# Designing a minibinder for a DUF4783 domain-containing protein

The target is a DUF4783 domain-containing protein from Crocinitomicaceae bacterium TMED16.

Target sequence: MKVVLFYFQFLLLGTFFSGDLPYNEIAAAFEKNDATSVISYCENPVLLVVDGTEGIYNHAQASMVLMEFFKHHPGGDFDYEFQGKEEDDDIFSAARYVTETESLSVQLSFSTELSNKIQSIQIRN

Starting binder: EVYLTRSEIRKVLKGFPDTALRQAVKFELRRKGEKKKDGRFSKEDVEKVFEEIKEKYKGLDPEWLEELEKMQKKIFELFEEKKKKQ

The predicted pose of the binder on its target:
Amino acid sequence: MKVVLFYFQFLLLGTFFSGDLPYNEIAAAFEKNDATSVISYCENPVLLVVDGTEGIYNHAQASMVLMEFFKHHPGGDFDYEFQGKEEDDDIFSAARYVTETESLSVQLSFSTELSNKIQSIQIRN
Amino acid sequence: EVYLTRSEIRKVLKGFPDTALRQAVKFELRRKGEKKKDGRFSKEDVEKVFEEIKEKYKGLDPEWLEELEKMQKKIFELFEEKKKKQ
Repeated sequence: MKVVLFYFQFLLLGTFFSGDLPYNEIAAAFEKNDATSVISYCENPVLLVVDGTEGIYNHAQASMVLMEFFKHHPGGDFDYEFQGKEEDDDIFSAARYVTETESLSVQLSFSTELSNKIQSIQIRN
Repeated sequence: EVYLTRSEIRKVLKGFPDTALRQAVKFELRRKGEKKKDGRFSKEDVEKVFEEIKEKYKGLDPEWLEELEKMQKKIFELFEEKKKKQ
């Protein structure tokens, strides 16, 4: 098996490796209003600060919270404004979720020790 | 009187497991820090952050209370270390 074919195969299967953060997949899940898909990129449990709710939730609870968010904020475009590291080397991303009537700030913090999964989602006006 | 910045406190927190609980502490520090002109925390400010988190999550997981107390103790050690250098 040649090195070029090996890299090509890994690029096709990139969603199975946690070396690259799944930024495009998370954005697509937000735009599809797919709460279960967004939460599938999160650690279990995950911190949510969403729609006046703040708590540490398991995946089932977190999915319900995010489903309620999408019910009240349907059909938004999700655009990253920043992808990088904070001063303490924690991986952090900032985005906007923009519907026809509102623009919401979305902040994602990632775990780097286990799987590069989302450890917190904060959505605010 | 000794103060710590949010950055100094977050450096201490990096010594603890990368969990949703650590993120909850960081979030509360950010929230409290936004209400402060210079983002500096007194020992009393840190005590209030941990009291609020312990109250919010009490009864859910006894290991979280222990972990929060370890975090708070480590931050207080930094206050004492900085006090000695003054």

All structures and effects on binding described here come from computation, not from experiment.

## Glutamate in place of Lys14, isoleucine in place of Thr19

What happens when the binder's first and second helices change together? The variant ranks far lower than the template, the best design so far, which stays. Lys14 forms a salt bridge with target Asp90 and a hydrogen bond to the Asp88 backbone, while Thr19 only grazes Gln119. The variant has no reliable pose. Repulsion between glutamate and the aspartates is plausible, but neither change is tested alone.

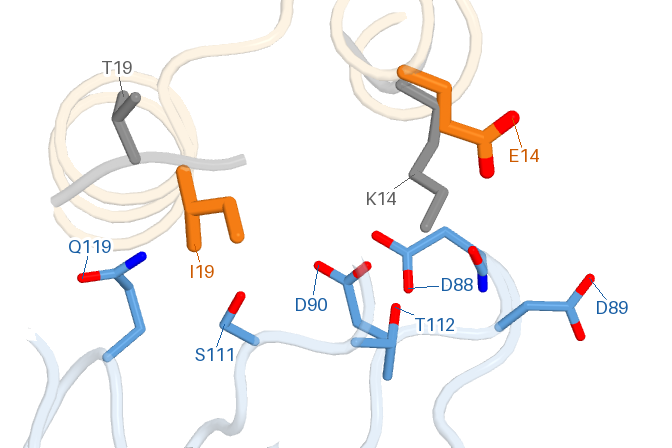
Glu14 and Ile19, overlaid on the template's pose near target Asp88, Asp90 and Gln119, with old side chains gray, new ones orange and target residues blue. Each close-up shows one of several predicted models, with close polar atoms joined by dashes; the text counts only contacts that most of the models share.

## Histidine in place of Ser7, glutamine in place of Tyr57

How does the binder fare with a ring added to its first helix and another removed from a loop? This is predicted to impair binding greatly, and both changes are dropped. His7 loses serine's faint contact with target Glu87. Gln57 lies against target Gly55 and Ile56, as tyrosine does, and adds a backbone hydrogen bond to Ile56. Elsewhere, binder Lys14 and Lys26 lose salt bridges to Asp90 and Glu86, which may outweigh that gain.

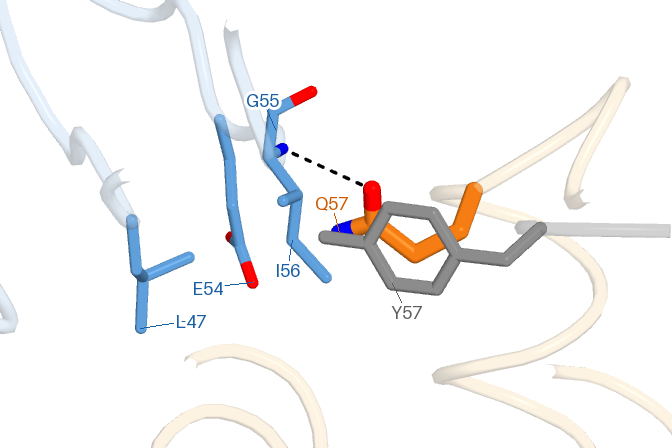
Glutamine in place of binder Tyr57, near target Gly55 and Ile56.

## Methionine in place of Trp64

What does a slimmer, flexible side chain do in the fourth helix? It is expected to enhance affinity, and Met64 enters the template. Both residues touch target Ile56, but binder Tyr57 now moves from Gly55 and Ile56 to Leu47 and Glu54, and binder Ala20 also reaches Leu47. Methionine may let its neighbors settle better on this hydrophobic patch.

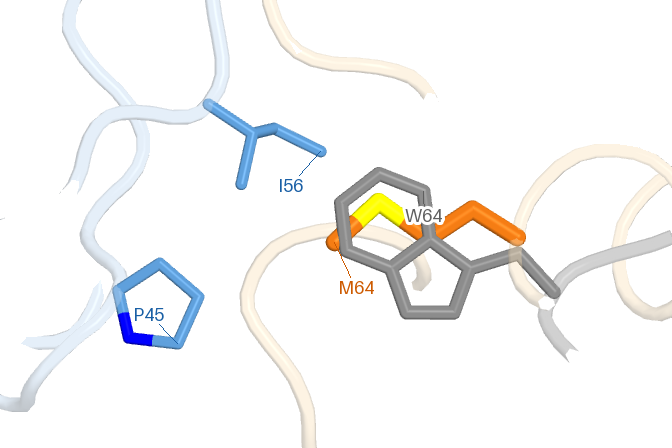
Methionine in place of Trp64, with target Pro45 and Ile56.

## Leucine in place of Arg6

Does the charge near the start of the first helix matter? The leucine variant ranks lower and is set aside. Neither side chain touches the target steadily, yet binder Arg22 loses its salt bridge to Asp90, and Lys14 its hydrogen bond to Asp88. The effect appears indirect, and the contacts do not reveal its cause.

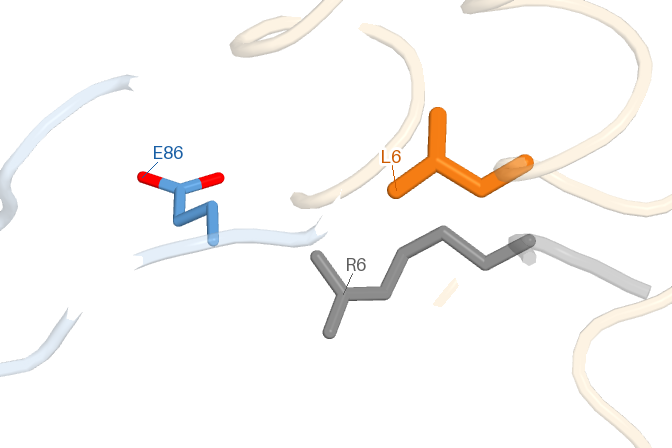
Leucine in place of Arg6, with target Glu86.

## Serine in place of both Thr5 and Thr19

What comes of removing a methyl group in the opening loop and another in the second helix? Predicted binding is essentially unchanged, so the template stays. Position 5 remains clear of the target, and position 19 still just brushes target Gln119. New salt bridges to Asp89 and Asp90 may offset backbone hydrogen bonds lost elsewhere.

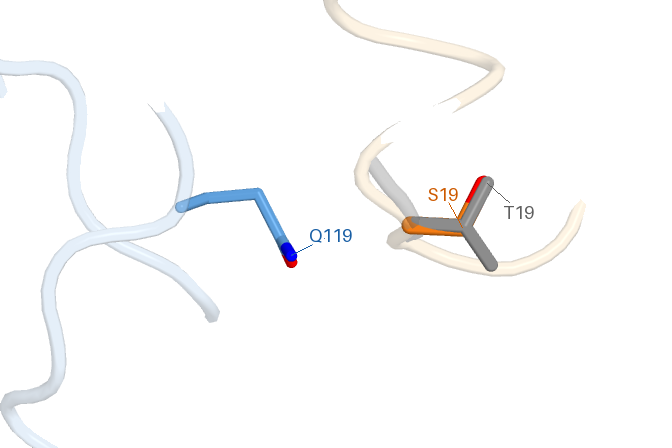
Serine in place of Thr19, beside target Gln119.

## Alanine in place of Arg10, glycine in place of Ala20, glutamate in place of Lys73

What if the first and second helices each have a side chain trimmed while a charge reverses in the fourth? Together these changes are predicted to improve binding, and all are carried forward.

Ala10 rests against target Asp88, giving up arginine's salt bridges to Glu86 and Asp88, while binder Arg22 gains one to Asp88. Gly20 trades alanine's contacts with Val46, Leu47, Ile56 and Gln119 for a backbone-to-backbone hydrogen bond with Pro45, perhaps because glycine allows a closer approach. Position 73 has no steady contact either way. The credit belongs to the set.

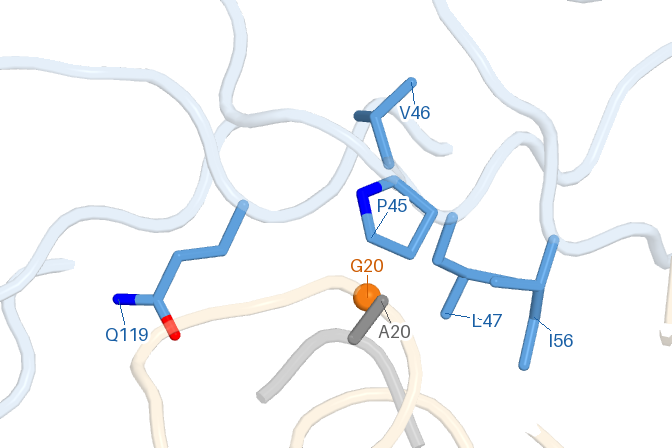
Glycine in place of Ala20, near target Pro45, Val46, Leu47, Ile56 and Gln119.

## Tyrosine in place of Phe27

How does a hydroxyl on this second-helix ring affect the design? The variant is less likely to bind, by the model, and Phe27 stays. Tyrosine keeps the contacts with target Val49 and Gln122 and adds Glu54, but gains no hydrogen bond. The hydroxyl may be partly shielded from water without compensation.

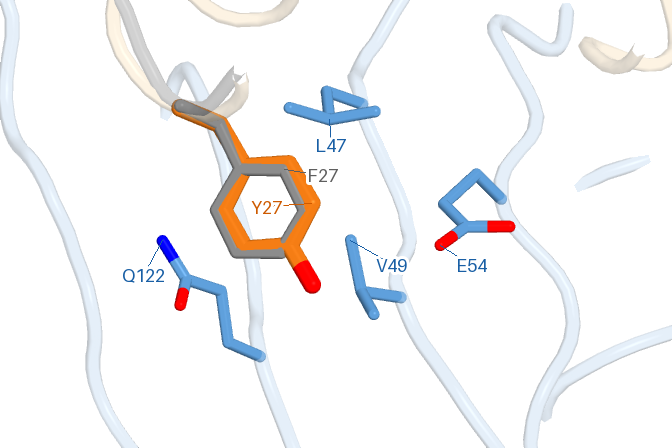
Tyrosine in place of Phe27, near target Val49, Glu54 and Gln122.

## Serine in place of Thr19, tyrosine in place of Phe27, leucine in place of Phe79

What do these second-helix changes do alongside a smaller residue in the fourth helix? The combination is expected to reduce affinity sharply and is discarded. Tyr27 leaves target Val49 and Gln122 for Leu47, Ser19 only skims Pro45 where threonine sits against it, and binder Gln23 loses a hydrogen bond to Gln119. Position 79 makes no steady target contact, though it could affect the binder's fold. Tyrosine alone costs less, so the other changes probably contribute.

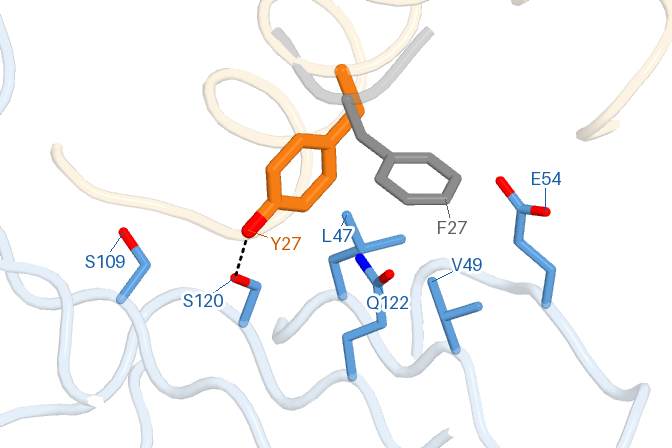
Tyrosine in place of Phe27, with target Leu47, Val49 and Gln122.

## Lysine in place of Arg31

Are the two positive side chains interchangeable at this second-helix position? The variant ranks about level with the template, which keeps arginine. Either residue forms a salt bridge with target Glu54, suggesting that charge matters more here than shape.

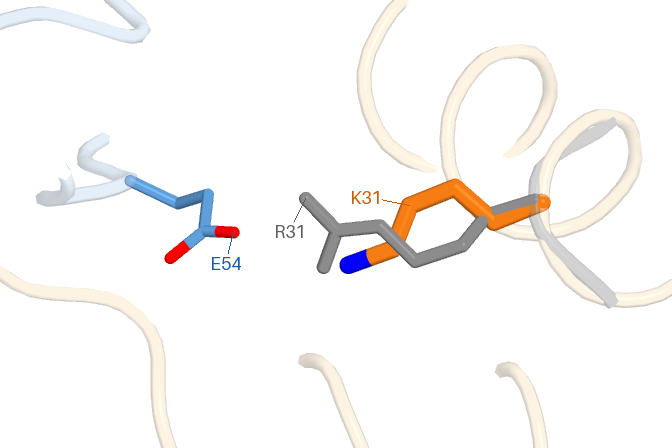
Lysine in place of Arg31, facing target Glu54.

## Threonine in place of Asp18, leucine in place of Glu34

What follows from removing negative charges from the second helix and the loop before it? The variant is more likely to bind, by the model, and becomes the template. Asp18 hydrogen-bonds to target Ser111 and touches Gln119, whereas Thr18 lies against Pro45. Neither residue at position 34 makes steady contact.

Binder Arg6 and Ser7 now engage target Glu87, although Gly20 loses its bond to Pro45. Shedding negative charge may suit this acidic surface, but the two changes cannot be separated.

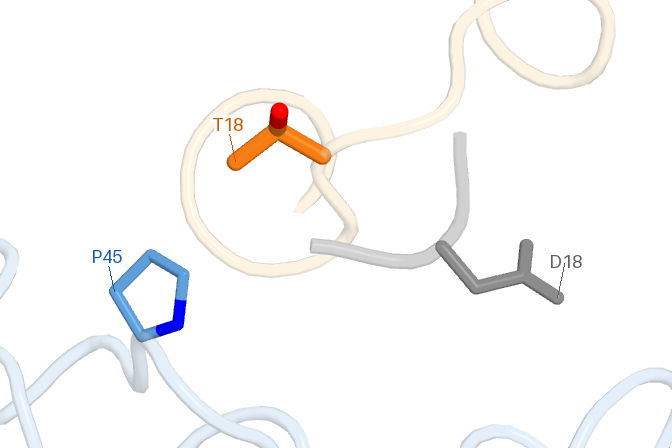
Threonine in place of Asp18 near target Pro45, with the old binder overlaid on the new pose.

## Phenylalanine in place of Lys58

What does an aromatic ring do in the loop after the third helix? It leaves expected affinity much the same and is not adopted. Both residues touch target Thr53 and Tyr57 and form backbone-to-backbone hydrogen bonds with Glu54 and Ile56. This position seems to work mainly through its backbone.

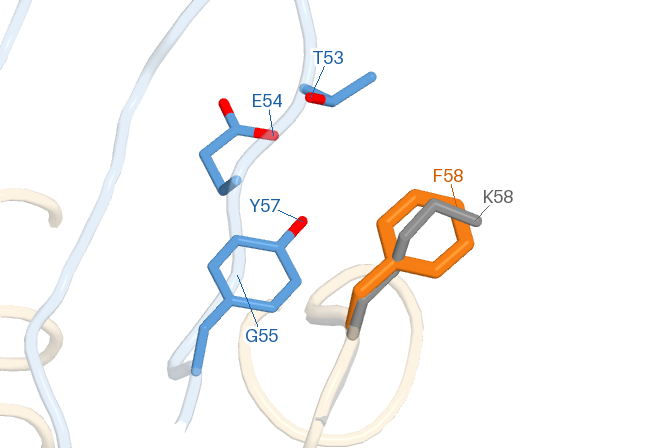
Phenylalanine in place of Lys58, near target Thr53, Glu54 and Tyr57.

## Serine in place of Thr19, lysine in place of Gly20

How does the start of the second helix respond when one residue shrinks and its neighbor grows? The pair is predicted to impair binding severely, and the template stands. Thr19 rests on target Gln119, and Gly20 lies just within reach of Pro45, Leu47 and Ile56. The variant cannot be placed with confidence. Since Ser19 is tolerated in an earlier template, a long, charged lysine crowding this hydrophobic patch is the likelier cause.

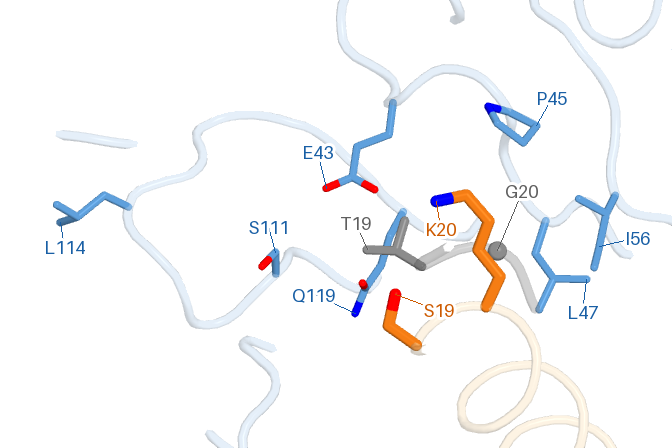
Ser19 and Lys20, with target Pro45, Leu47, Ile56 and Gln119.

## Asparagine in place of Gln23

What happens if this second-helix amide is one carbon shorter? The variant ranks far lower, so Gln23 stays. Glutamine lies against target Leu47, Gln119 and Ser120 and hydrogen-bonds to Glu86, Ser109 and Ser120. Asparagine keeps only the Gln119 contact, apparently too short to reach the rest. The binder's first helix also loses contacts with Glu87 and Asp88.

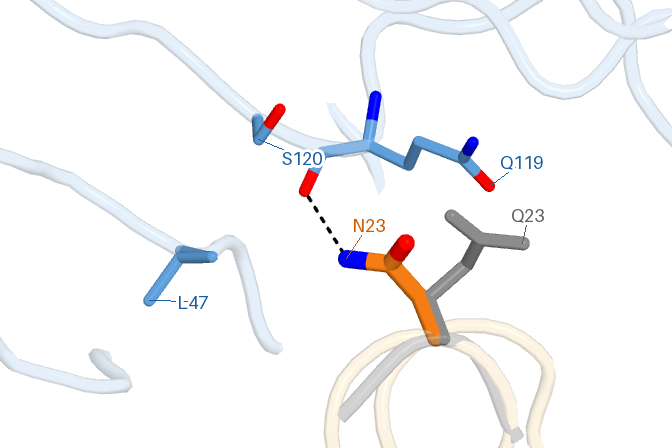
Asparagine in place of Gln23 near target Leu47, Gln119 and Ser120, with the old binder overlaid on the new pose.

## Isoleucine in place of Arg6, lysine in place of Arg31, arginine in place of Lys70

What about removing a charge from the first helix and exchanging positive residues in the second and fourth? Predicted binding hardly moves, and none of these changes is kept. Ile6 loses arginine's salt bridge with target Glu87 but still leans on that residue. Lys31 preserves the bridge to Glu54, and position 70 stays off the interface. The Glu87 bridge seems dispensable in this combination.

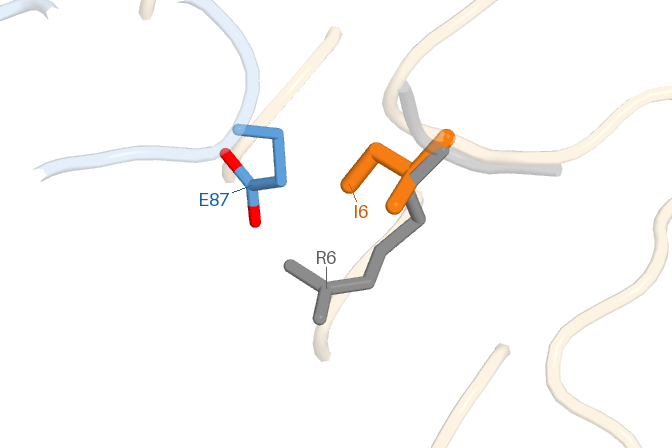
Isoleucine in place of Arg6, beside target Glu87.

## Phenylalanine in place of Arg6

How does a ring compare at the same first-helix position? It is expected to reduce affinity, and arginine remains. Phe6 has no steady hold on target Glu87, binder Ser7 loses its bond to that residue's backbone, and binder Gln23 trades hydrogen bonds with Glu86 and Ser120 for one with Asp90. In this template, staying in touch with Glu87 may matter more than charge.

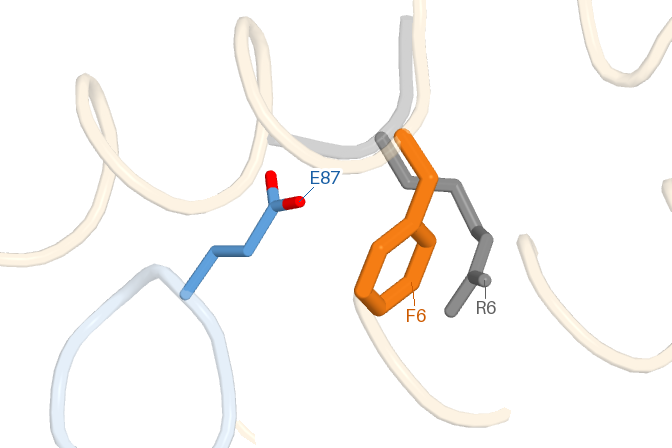
Phenylalanine in place of Arg6, with target Glu87.

## Isoleucine in place of both Ala24 and Phe27, aspartate in place of Glu28

What if the middle of the second helix is reshaped? The variant is far less likely to bind, by the model, and is dropped. Ile24 presses on target Pro45 and Ile56, where alanine only grazes Leu47 and Ile56. Ile27 leaves Val49 and Gln122 for Gln119, and Asp28, like glutamate, sits near the negative Glu54. The pose shifts and the first helix loses contacts with Glu87 and Asp88, perhaps because the branched side chains fit poorly.

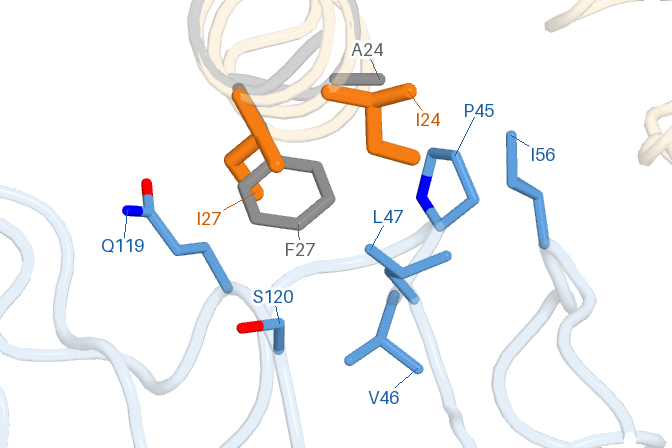
Ile24 and Ile27 near target Pro45, Ile56 and Gln119, with the old binder overlaid on the new pose.

## Tyrosine in place of Leu60

What does a larger, more polar residue do in the loop before the fourth helix? It ranks far lower, and Leu60 stays. Leucine only brushes target Ile56, while tyrosine sits against it and hydrogen-bonds to its backbone. However, binder Tyr57 loses Leu47 and Glu54, and Lys26 no longer rests on Glu86. The new ring may gain its contact by displacing more useful ones.

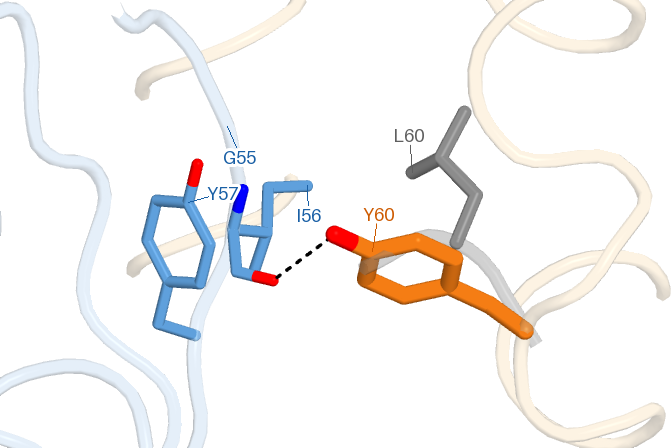
Tyrosine in place of Leu60, near target Gly55, Ile56 and Tyr57.

## What the predictions favor

The best design carries Ala10, Thr18, Gly20, Leu34, Met64 and Glu73. It ranks far higher than the start, with a confidently predicted interface.

Final binder: EVYLTRSEIAKVLKGFPTTGLRQAVKFELRRKGLKKKDGRFSKEDVEKVFEEIKEKYKGLDPEMLEELEKMQEKIFELFEEKKKKQ

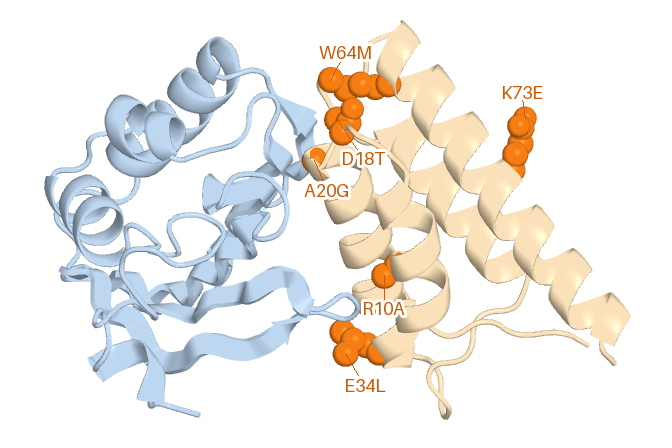
The final complex, with the target pale blue, the binder pale orange and side chains that differ from the start as orange spheres.

The predictions favor positive residues facing the target's acidic patches: binder Lys14, Lys26 and Arg30 toward Glu86 through Asp90, and Lys56 and either arginine or lysine at position 31 toward Glu54. Position 6 does best with a side chain that stays against Glu87.

At the center, they favor glutamine at binder position 23, long enough to reach target Glu86, Ser109 and Ser120, and phenylalanine at 27, against Val49 and Gln122. The hydrophobic patch of target Pro45, Leu47 and Ile56 suits binder Thr18, Leu21, Tyr57 and Met64, with the backbone of position 58 bonding to the neighboring strand.

The predictions discourage shortening Gln23, adding a hydroxyl to Phe27, and putting leucine or phenylalanine at 6 or tyrosine at 60. Less certainly, since these changes come in combinations, they argue against negative charge at 14 and bulk at 20 or 24.